# Exploring a minibinder for an NAD(P)H-binding protein

The target is an NAD(P)H-binding protein from Actinomycetota, or possibly one domain of it. Its binding site is a largely hydrophobic stretch of strands flanked by helices.

Target sequence: MSRVIIFGGHGKVALLASPLLVANGHQVTAVIRNPDHVDEVAASGATPVVADVEKLDVEALTELVQGNDIVVWSAGAGGGNPARTRAVDQVAAIASMDAAVAAGIKRYVMVSYLVVRRGFDLGG

The 63-residue binder pairs its strand with a target strand and lays two helices alongside.

Starting binder: DEEEEPRGVAHVFDLDEDYAKSKAEFIAILEEIFKVEEKISEEERERLREEIVQALIRAIEER

Computed backbone of the complex, before any changes:
């Protein structure tokens, strides 16, 4: 059992992962920007927390993540509407990693889509 | 016959080791993500959805 906090908690990835994690006995906190999404997130089994990560400094982010075992950055990984600028998203992601360290959290996971070079048959 | 293909990835960082190195790797990956963001269509993202979900679950549960 791990306590997991997910940034981008209303994203398509987070909405699918949360019920699976909860079913496996994990505790999931889903950080979301839009309070209209609270009910959908709660239905997935995650605890919704409404916060705009762009407005939080490292101290506030540290308090937000305190008590969790794992921080997940899932914002912009195909789940939500990425209306923010790249620079602001980058700053928030870096701050969340700094906050995880300050909170004593040892594992940080970032989900992403990348383009990778194929080194062999795609069938594998 | 393209040499590149989109993938869903879960990147794991152990923060209690060399944090400066982990942070530098994290930043480099963020920049790469932003470079390829427009190359991956919404249809491709949907197709990769299950892969990235399973990768995330493994990243959380393996220690």
């Amino acid at each position: 059992m791990s306590r997991v906090i997910i940034f981008g908690g209303h994203g398509k990835v987070a909405l699918l992962a949360s019920p699976l994690l909860v079913a496996n006995g994990h505790q999931v906190t889903a950080v979301i920007r839009n309070p209209d999404h609270v009910d959908e997130v709660a239905a997935s089994g995650a605890t919704p927390v409404v916060a705009d990560v762009e407005k939080l400094d490292v101290e506030a982010l540290t308090e937000l993540v305190q008590g969790n075992d794992i921080v997940v950055w899932s914002a912009g990984a195909g789940g939500g509407n990425p209306a923010r600028t790249r620079a602001v998203d980058q700053v928030a992601a870096i701050a969340s990693m700094d906050a995880a360290v300050a909170a004593g959290i040892k594992r940080y996971v970032m989900v992403s889509y990348l383009v990778v070079r194929r080194g062999f048959d795609l069938g594998g | 016959d393209e040499e590149e293909e989109p993938r869903g990835v879960a990147h794991v960082f152990d923060l209690d080791e060399d944090y400066a190195k982990s942070k530098a790797e994290f930043i480099a990956i963020l920049e790469e993500i932003f470079k390829v963001e427009e190359k991956i269509s919404e249809e491709e993202r949907e197709r990769l959805r299950e892969e990235i979900v399973q990768a995330l679950i493994r990243a959380i549960e393996e220690r």

All structures and binding effects here are computed estimates, untested by experiment. Each candidate alters the reference, the best binder so far, and its changes carry forward only if it becomes the new reference.

## F13Y and I27V

Q: Binder F13 contacts target M97, Y108 and M110, and binder I27 touches target I94. With F13Y and I27V, how would the binder fare?

A: Likely on par with the reference. Tyrosine loses M110 but keeps the other partners, and valine still reaches I94, so these similar side chains probably preserve enough packing.

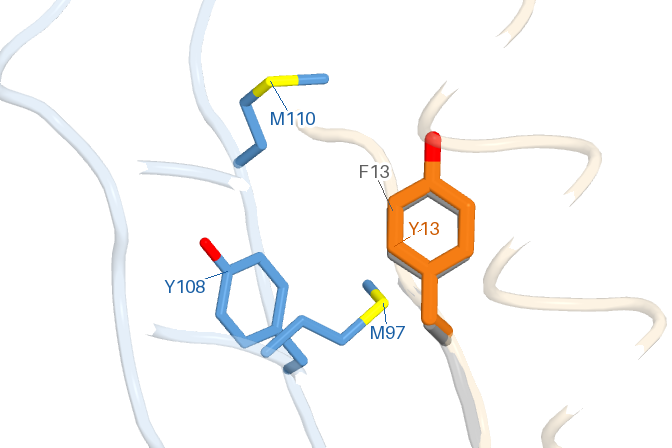
F13Y beside target M97, Y108 and M110, with the old side chain gray, the new one orange and target residues blue. Only one of the repeated predictions is pictured each time, with dashes for its possible hydrogen bonds; the description keeps to bonds found in a majority of the models.

## E37M and L48F

Q: Binder E37 forms a salt bridge with target R86, and binder L48 rests against target Y113. Do E37M and L48F reduce binding?

A: Yes, predicted binding falls. Both new residues touch Y113, and binder E38 takes over the bridge. Crowding around Y113 may be responsible.

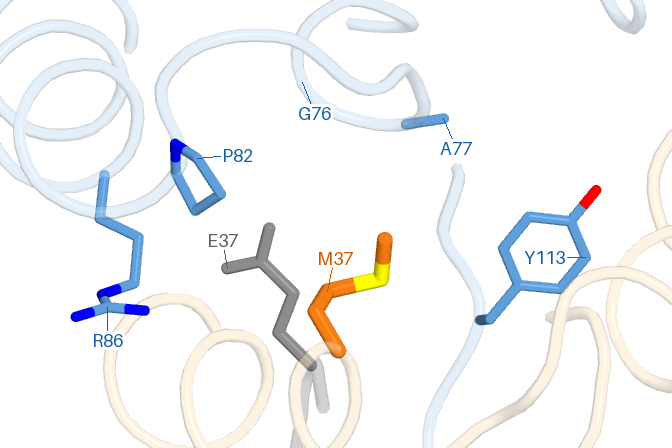
E37M near target P82, R86 and Y113.

## E4H and E37K

Q: Binder E4 touches target V115, while binder E37 pairs with target R86. Is binding preserved with E4H and E37K?

A: Yes, essentially preserved in the model. Histidine keeps V115 and adds target R117, while lysine only grazes the target. A new salt bridge from binder E42 to target K12 may offset the lost one.

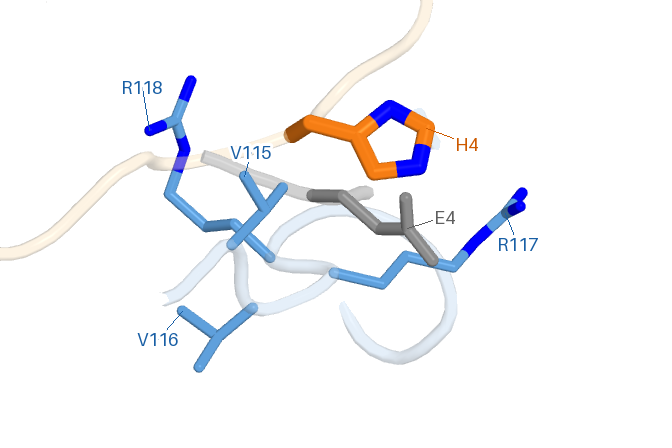
E4H beside target V115 and R117.

## E3D and E37R

Q: Binder E3 shares a backbone hydrogen bond with target R118, and binder E37 bridges to target R86. How would a binder carrying E3D and E37R fare?

A: Likely better, and it becomes the reference. Aspartate keeps the backbone bond, while arginine merely brushes target G79, P82 and T85. The benefit may be indirect, since binder E4 gains a hydrogen bond to target R118 and binder E42 pairs with target K12.

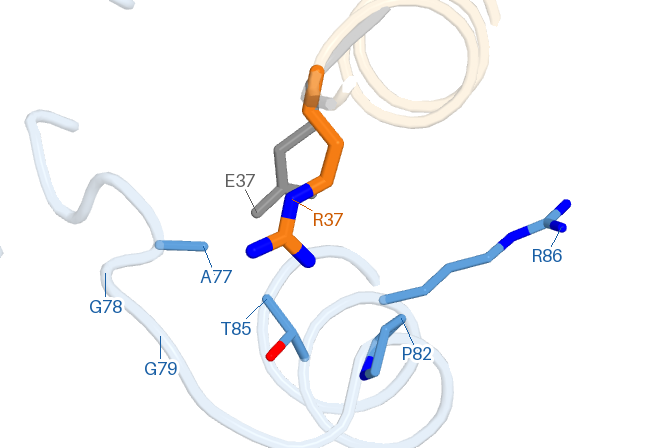
E37R near target G79, P82, T85 and R86.

## G8E and I60F

Q: Binder G8 skims target S112 and Y113, and binder I60 nestles among target V4, L21 and I70. Do G8E and I60F reduce binding?

A: Yes, predicted binding drops sharply. Glutamate pairs with target R118 and phenylalanine adds target V72, but binder D3 and E4 lose contacts. Replacing glycine may disturb the strand, or the ring may be too bulky for its pocket.

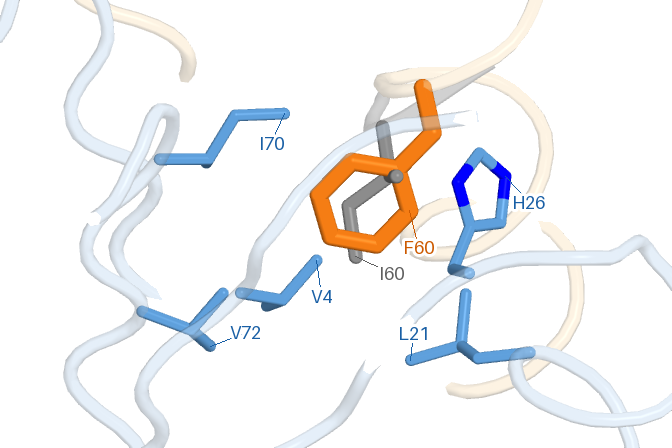
I60F among target V4, L21, I70 and V72.

## E42K and L48F

Q: Binder E42 pairs with target K12, and binder L48 meets target Y113. Is binding preserved with E42K and L48F?

A: No, it is predicted to weaken. Lysine cannot bridge to the positive K12, while phenylalanine still touches Y113. Both candidates containing L48F fare worse, hinting that the ring fits poorly, though it is never tested alone.

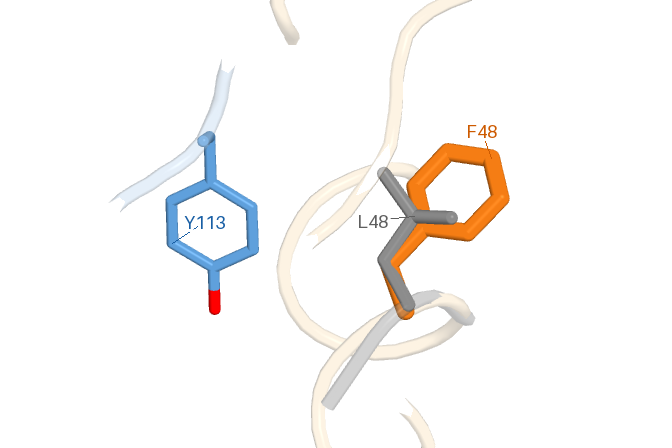
L48F beside target Y113.

## F34R and I60V

Q: Binder F34 leans on target R86, and binder I60 contacts target V4, L21 and I70. How would the binder fare with F34R and I60V?

A: Likely level with the reference. Arginine just reaches target Q90, and valine trades V4 for target H26. The ring at binder position 34 seems dispensable, and a smaller branched residue seems adequate at 60.

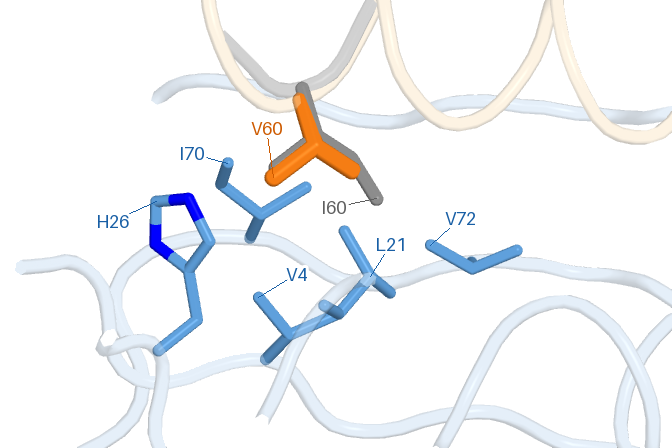
I60V among target V4, L21, H26 and I70.

## E2I and E4Q

Q: Binder E2 and E4 make backbone hydrogen bonds to target R118, and E4 also touches target V115. Do E2I and E4Q reduce binding?

A: No, modeled binding holds. Both bonds disappear, while glutamine keeps V115. These bonds near the chain's end probably contribute little.

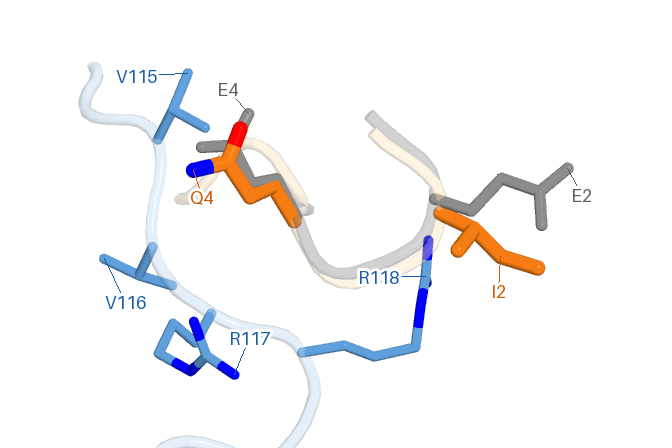
E2I and E4Q near target V115 and R118.

## F34Y and R45D

Q: Binder F34 lies against target R86, and binder R45 against target Y113. Is binding preserved with F34Y and R45D?

A: No, it is expected to decline. Both contacts persist and aspartate adds a hydrogen bond to Y113, but binder E32 and I40 lose contact with target L114. The lost packing may outweigh the new bond.

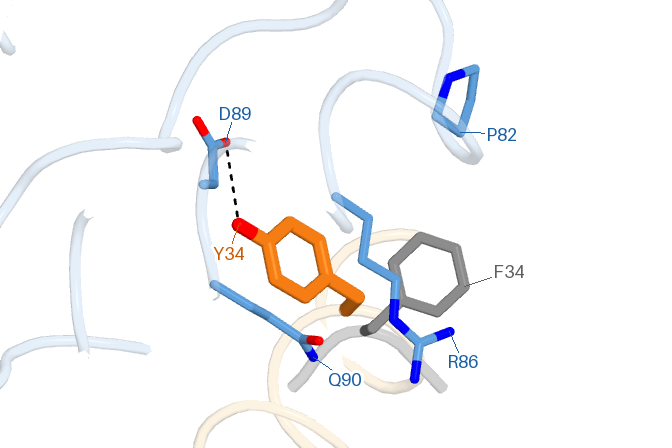
F34Y near target R86, D89 and Q90.

## F13Y and Y19L

Q: Binder F13 contacts target M97, Y108 and M110. Binder Y19 touches target M97 and V101 and hydrogen-bonds to target D98. How would the binder fare with F13Y and Y19L?

A: Likely about as well as the reference. The new tyrosine loses M110 and leucine retains only V101, suggesting that the bonds to D98 are not essential.

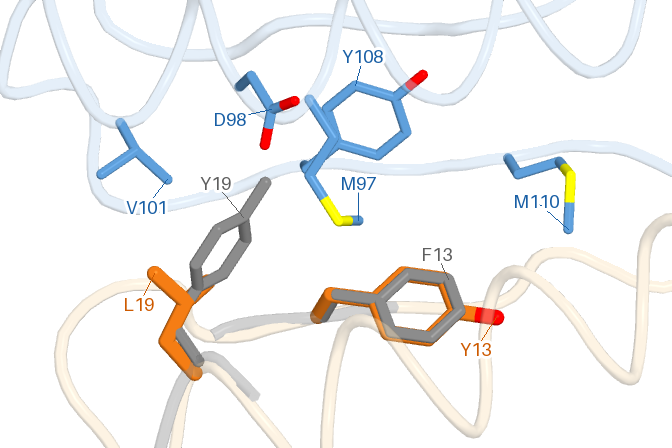
F13Y and Y19L near target M97, D98, V101 and Y108.

## E5R and R7Q

Q: Binder E5 and R7 pair through their backbones with target V116 and L114. E5 also bridges to target R118, while R7 touches target V116 and L122. Do E5R and R7Q reduce binding?

A: Yes, computed binding weakens. Both backbone pairings survive, but the R118 and L122 contacts go. The new arginine may repel R118, which also loses its bonds to binder D3 and E4.

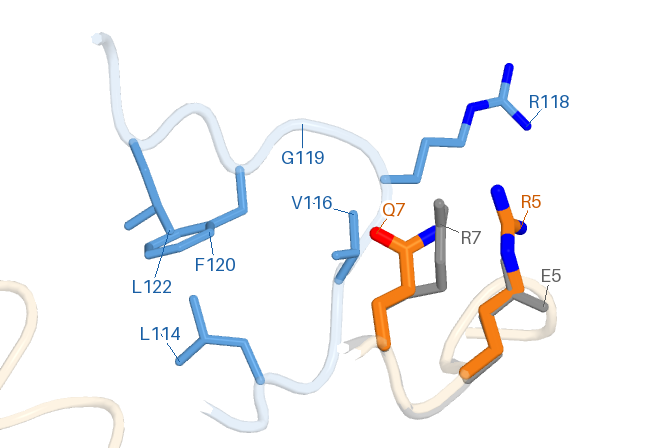
E5R and R7Q near target V116, R118 and L122.

## E5Q and Y19R

Q: Binder E5 bridges to target R118, and binder Y19 engages target M97, D98 and V101. Is binding preserved with E5Q and Y19R?

A: No, the prediction is weaker binding. Glutamine touches R118 without a salt bridge, and arginine keeps only V101. Since leucine is tolerated at binder position 19, charge beside this hydrophobic patch may be part of the cost.

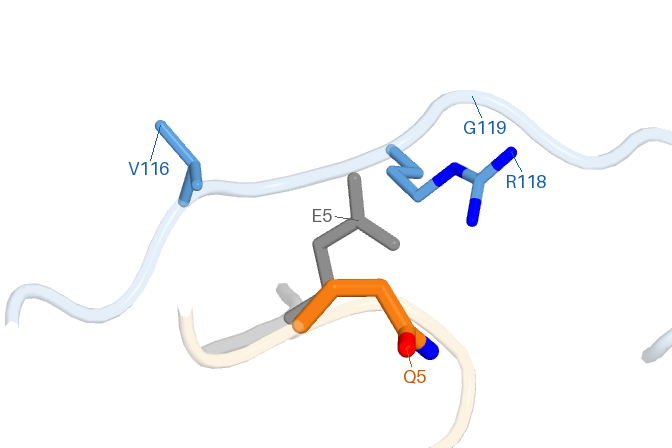
E5Q beside target V116 and R118.

## L15Y and D16S

Q: In the binder's loop, L15 sits among target M97, A100, V101, K106 and Y108, and neighboring D16 touches K106. How would the binder fare with L15Y and D16S?

A: Likely worse than the reference. Tyrosine loses A100, serine makes no lasting contact, and binder Y19 loses M97. The larger ring may fit this hollow poorly.

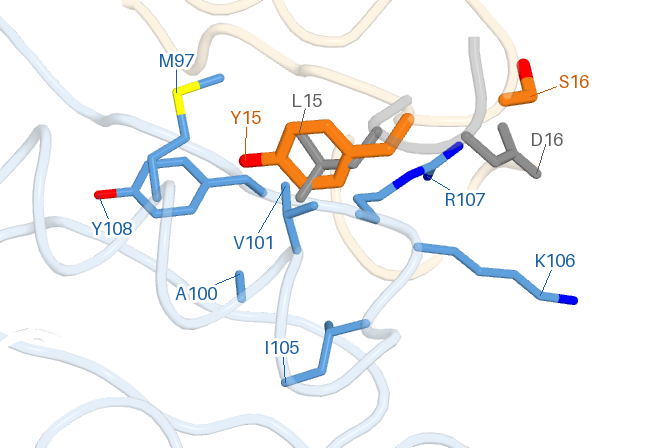
L15Y and D16S near target M97, A100, V101 and K106.

## F13Y and E62L

Q: Binder F13 contacts target M97, Y108 and M110, and binder E62 makes a backbone hydrogen bond to target R107. Do F13Y and E62L reduce binding?

A: No, predicted binding increases, and this candidate becomes the reference. Tyrosine again loses M110 and leucine keeps the bond, which does not explain the gain. New contacts elsewhere may help, including a salt bridge from binder D16 to target K106 and packing between binder I60 and target V72.

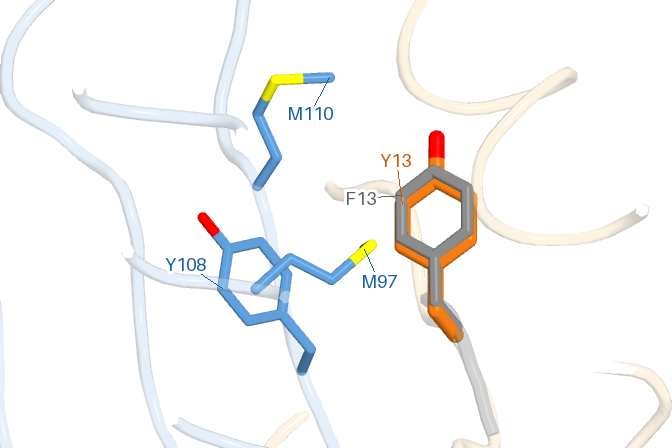
F13Y beside target M97, Y108 and M110.

## R37K and I52M

Q: Binder R37 grazes target P82, while binder I52 fits against target V13, V111, S112 and Y113. Is binding preserved with R37K and I52M?

A: No, predicted binding is greatly reduced. Lysine brushes Y113 and methionine adds target A77, but binder E32, V36 and I40 all lose target L114. The longer methionine may shift the binder's helices, although neither change is isolated.

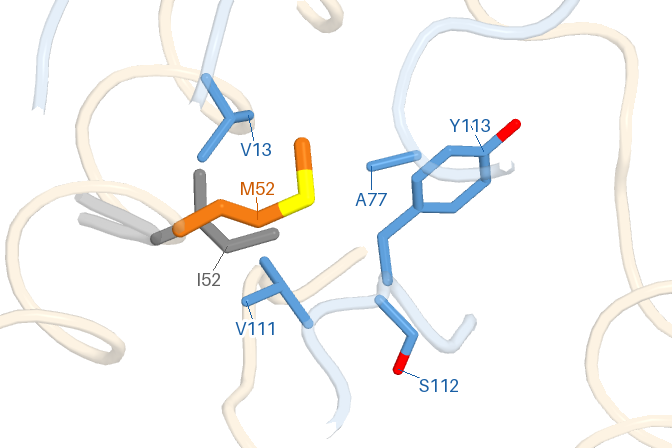
I52M among target V13, A77, V111 and Y113.

## E5I and L30M

Q: Binder E5 bridges to target R118, and binder L30 touches target Q90, A93 and M110. How would the binder fare with E5I and L30M?

A: Likely on par with the reference. Isoleucine rests against R118 and methionine adds target I94, so extra packing may compensate for the missing salt bridge.

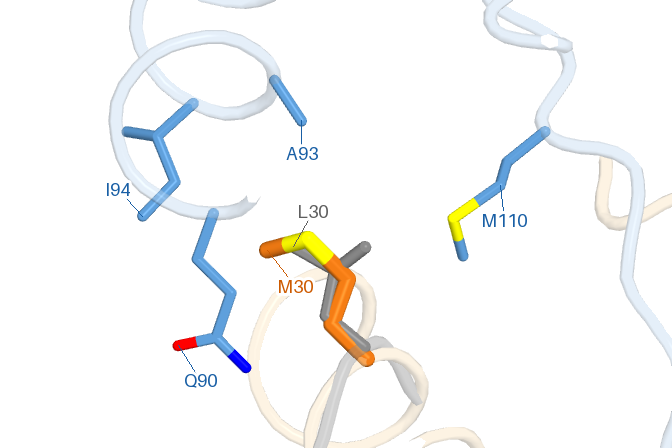
L30M among target Q90, A93, I94 and M110.

## What the target wants from a binder

The best design carries E3D, F13Y, E37R and E62L, and is predicted to bind far better than the start. These changes arrive in pairs, so none earns individual credit.

Final binder: DEDEEPRGVAHVYDLDEDYAKSKAEFIAILEEIFKVREKISEEERERLREEIVQALIRAIELR

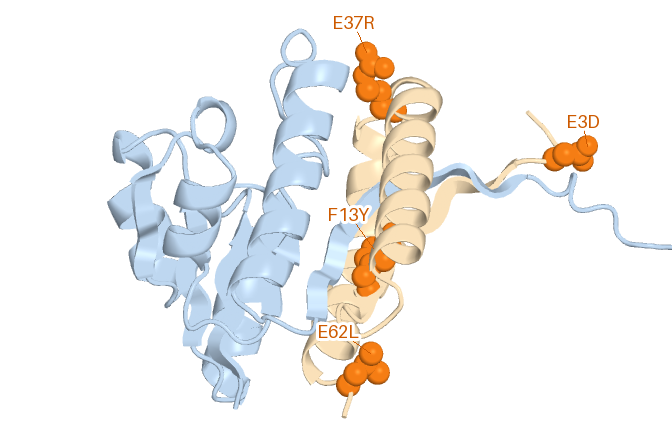
The final complex, with the target pale blue, the binder pale orange and the changed side chains as orange spheres.

The predictions favor a binder whose backbone, from positions 3 to 15, pairs along target K106 to R118, with hydrophobic packing on either side. Binder L15, F26, L30 and an aromatic residue at 13 cover the patch around target M97, Y108 and M110. Binder I33, V36 and I40 enclose target L114, while aliphatic side chains at 48, 52, 56 and 60 anchor the second helix. Around this core, binder E5, D16 and E42 complement target R118, K106 and K12.

Judging from paired changes, the predictions also favor keeping binder G8 and R45, leucine at 15 and 48, tyrosine or leucine at 19, isoleucine at 52, and isoleucine or valine at 60. They lean against aromatic rings at 15, 48 and 60, positive charges at 5, 19 and 42, and changes that strip the packing from around target L114.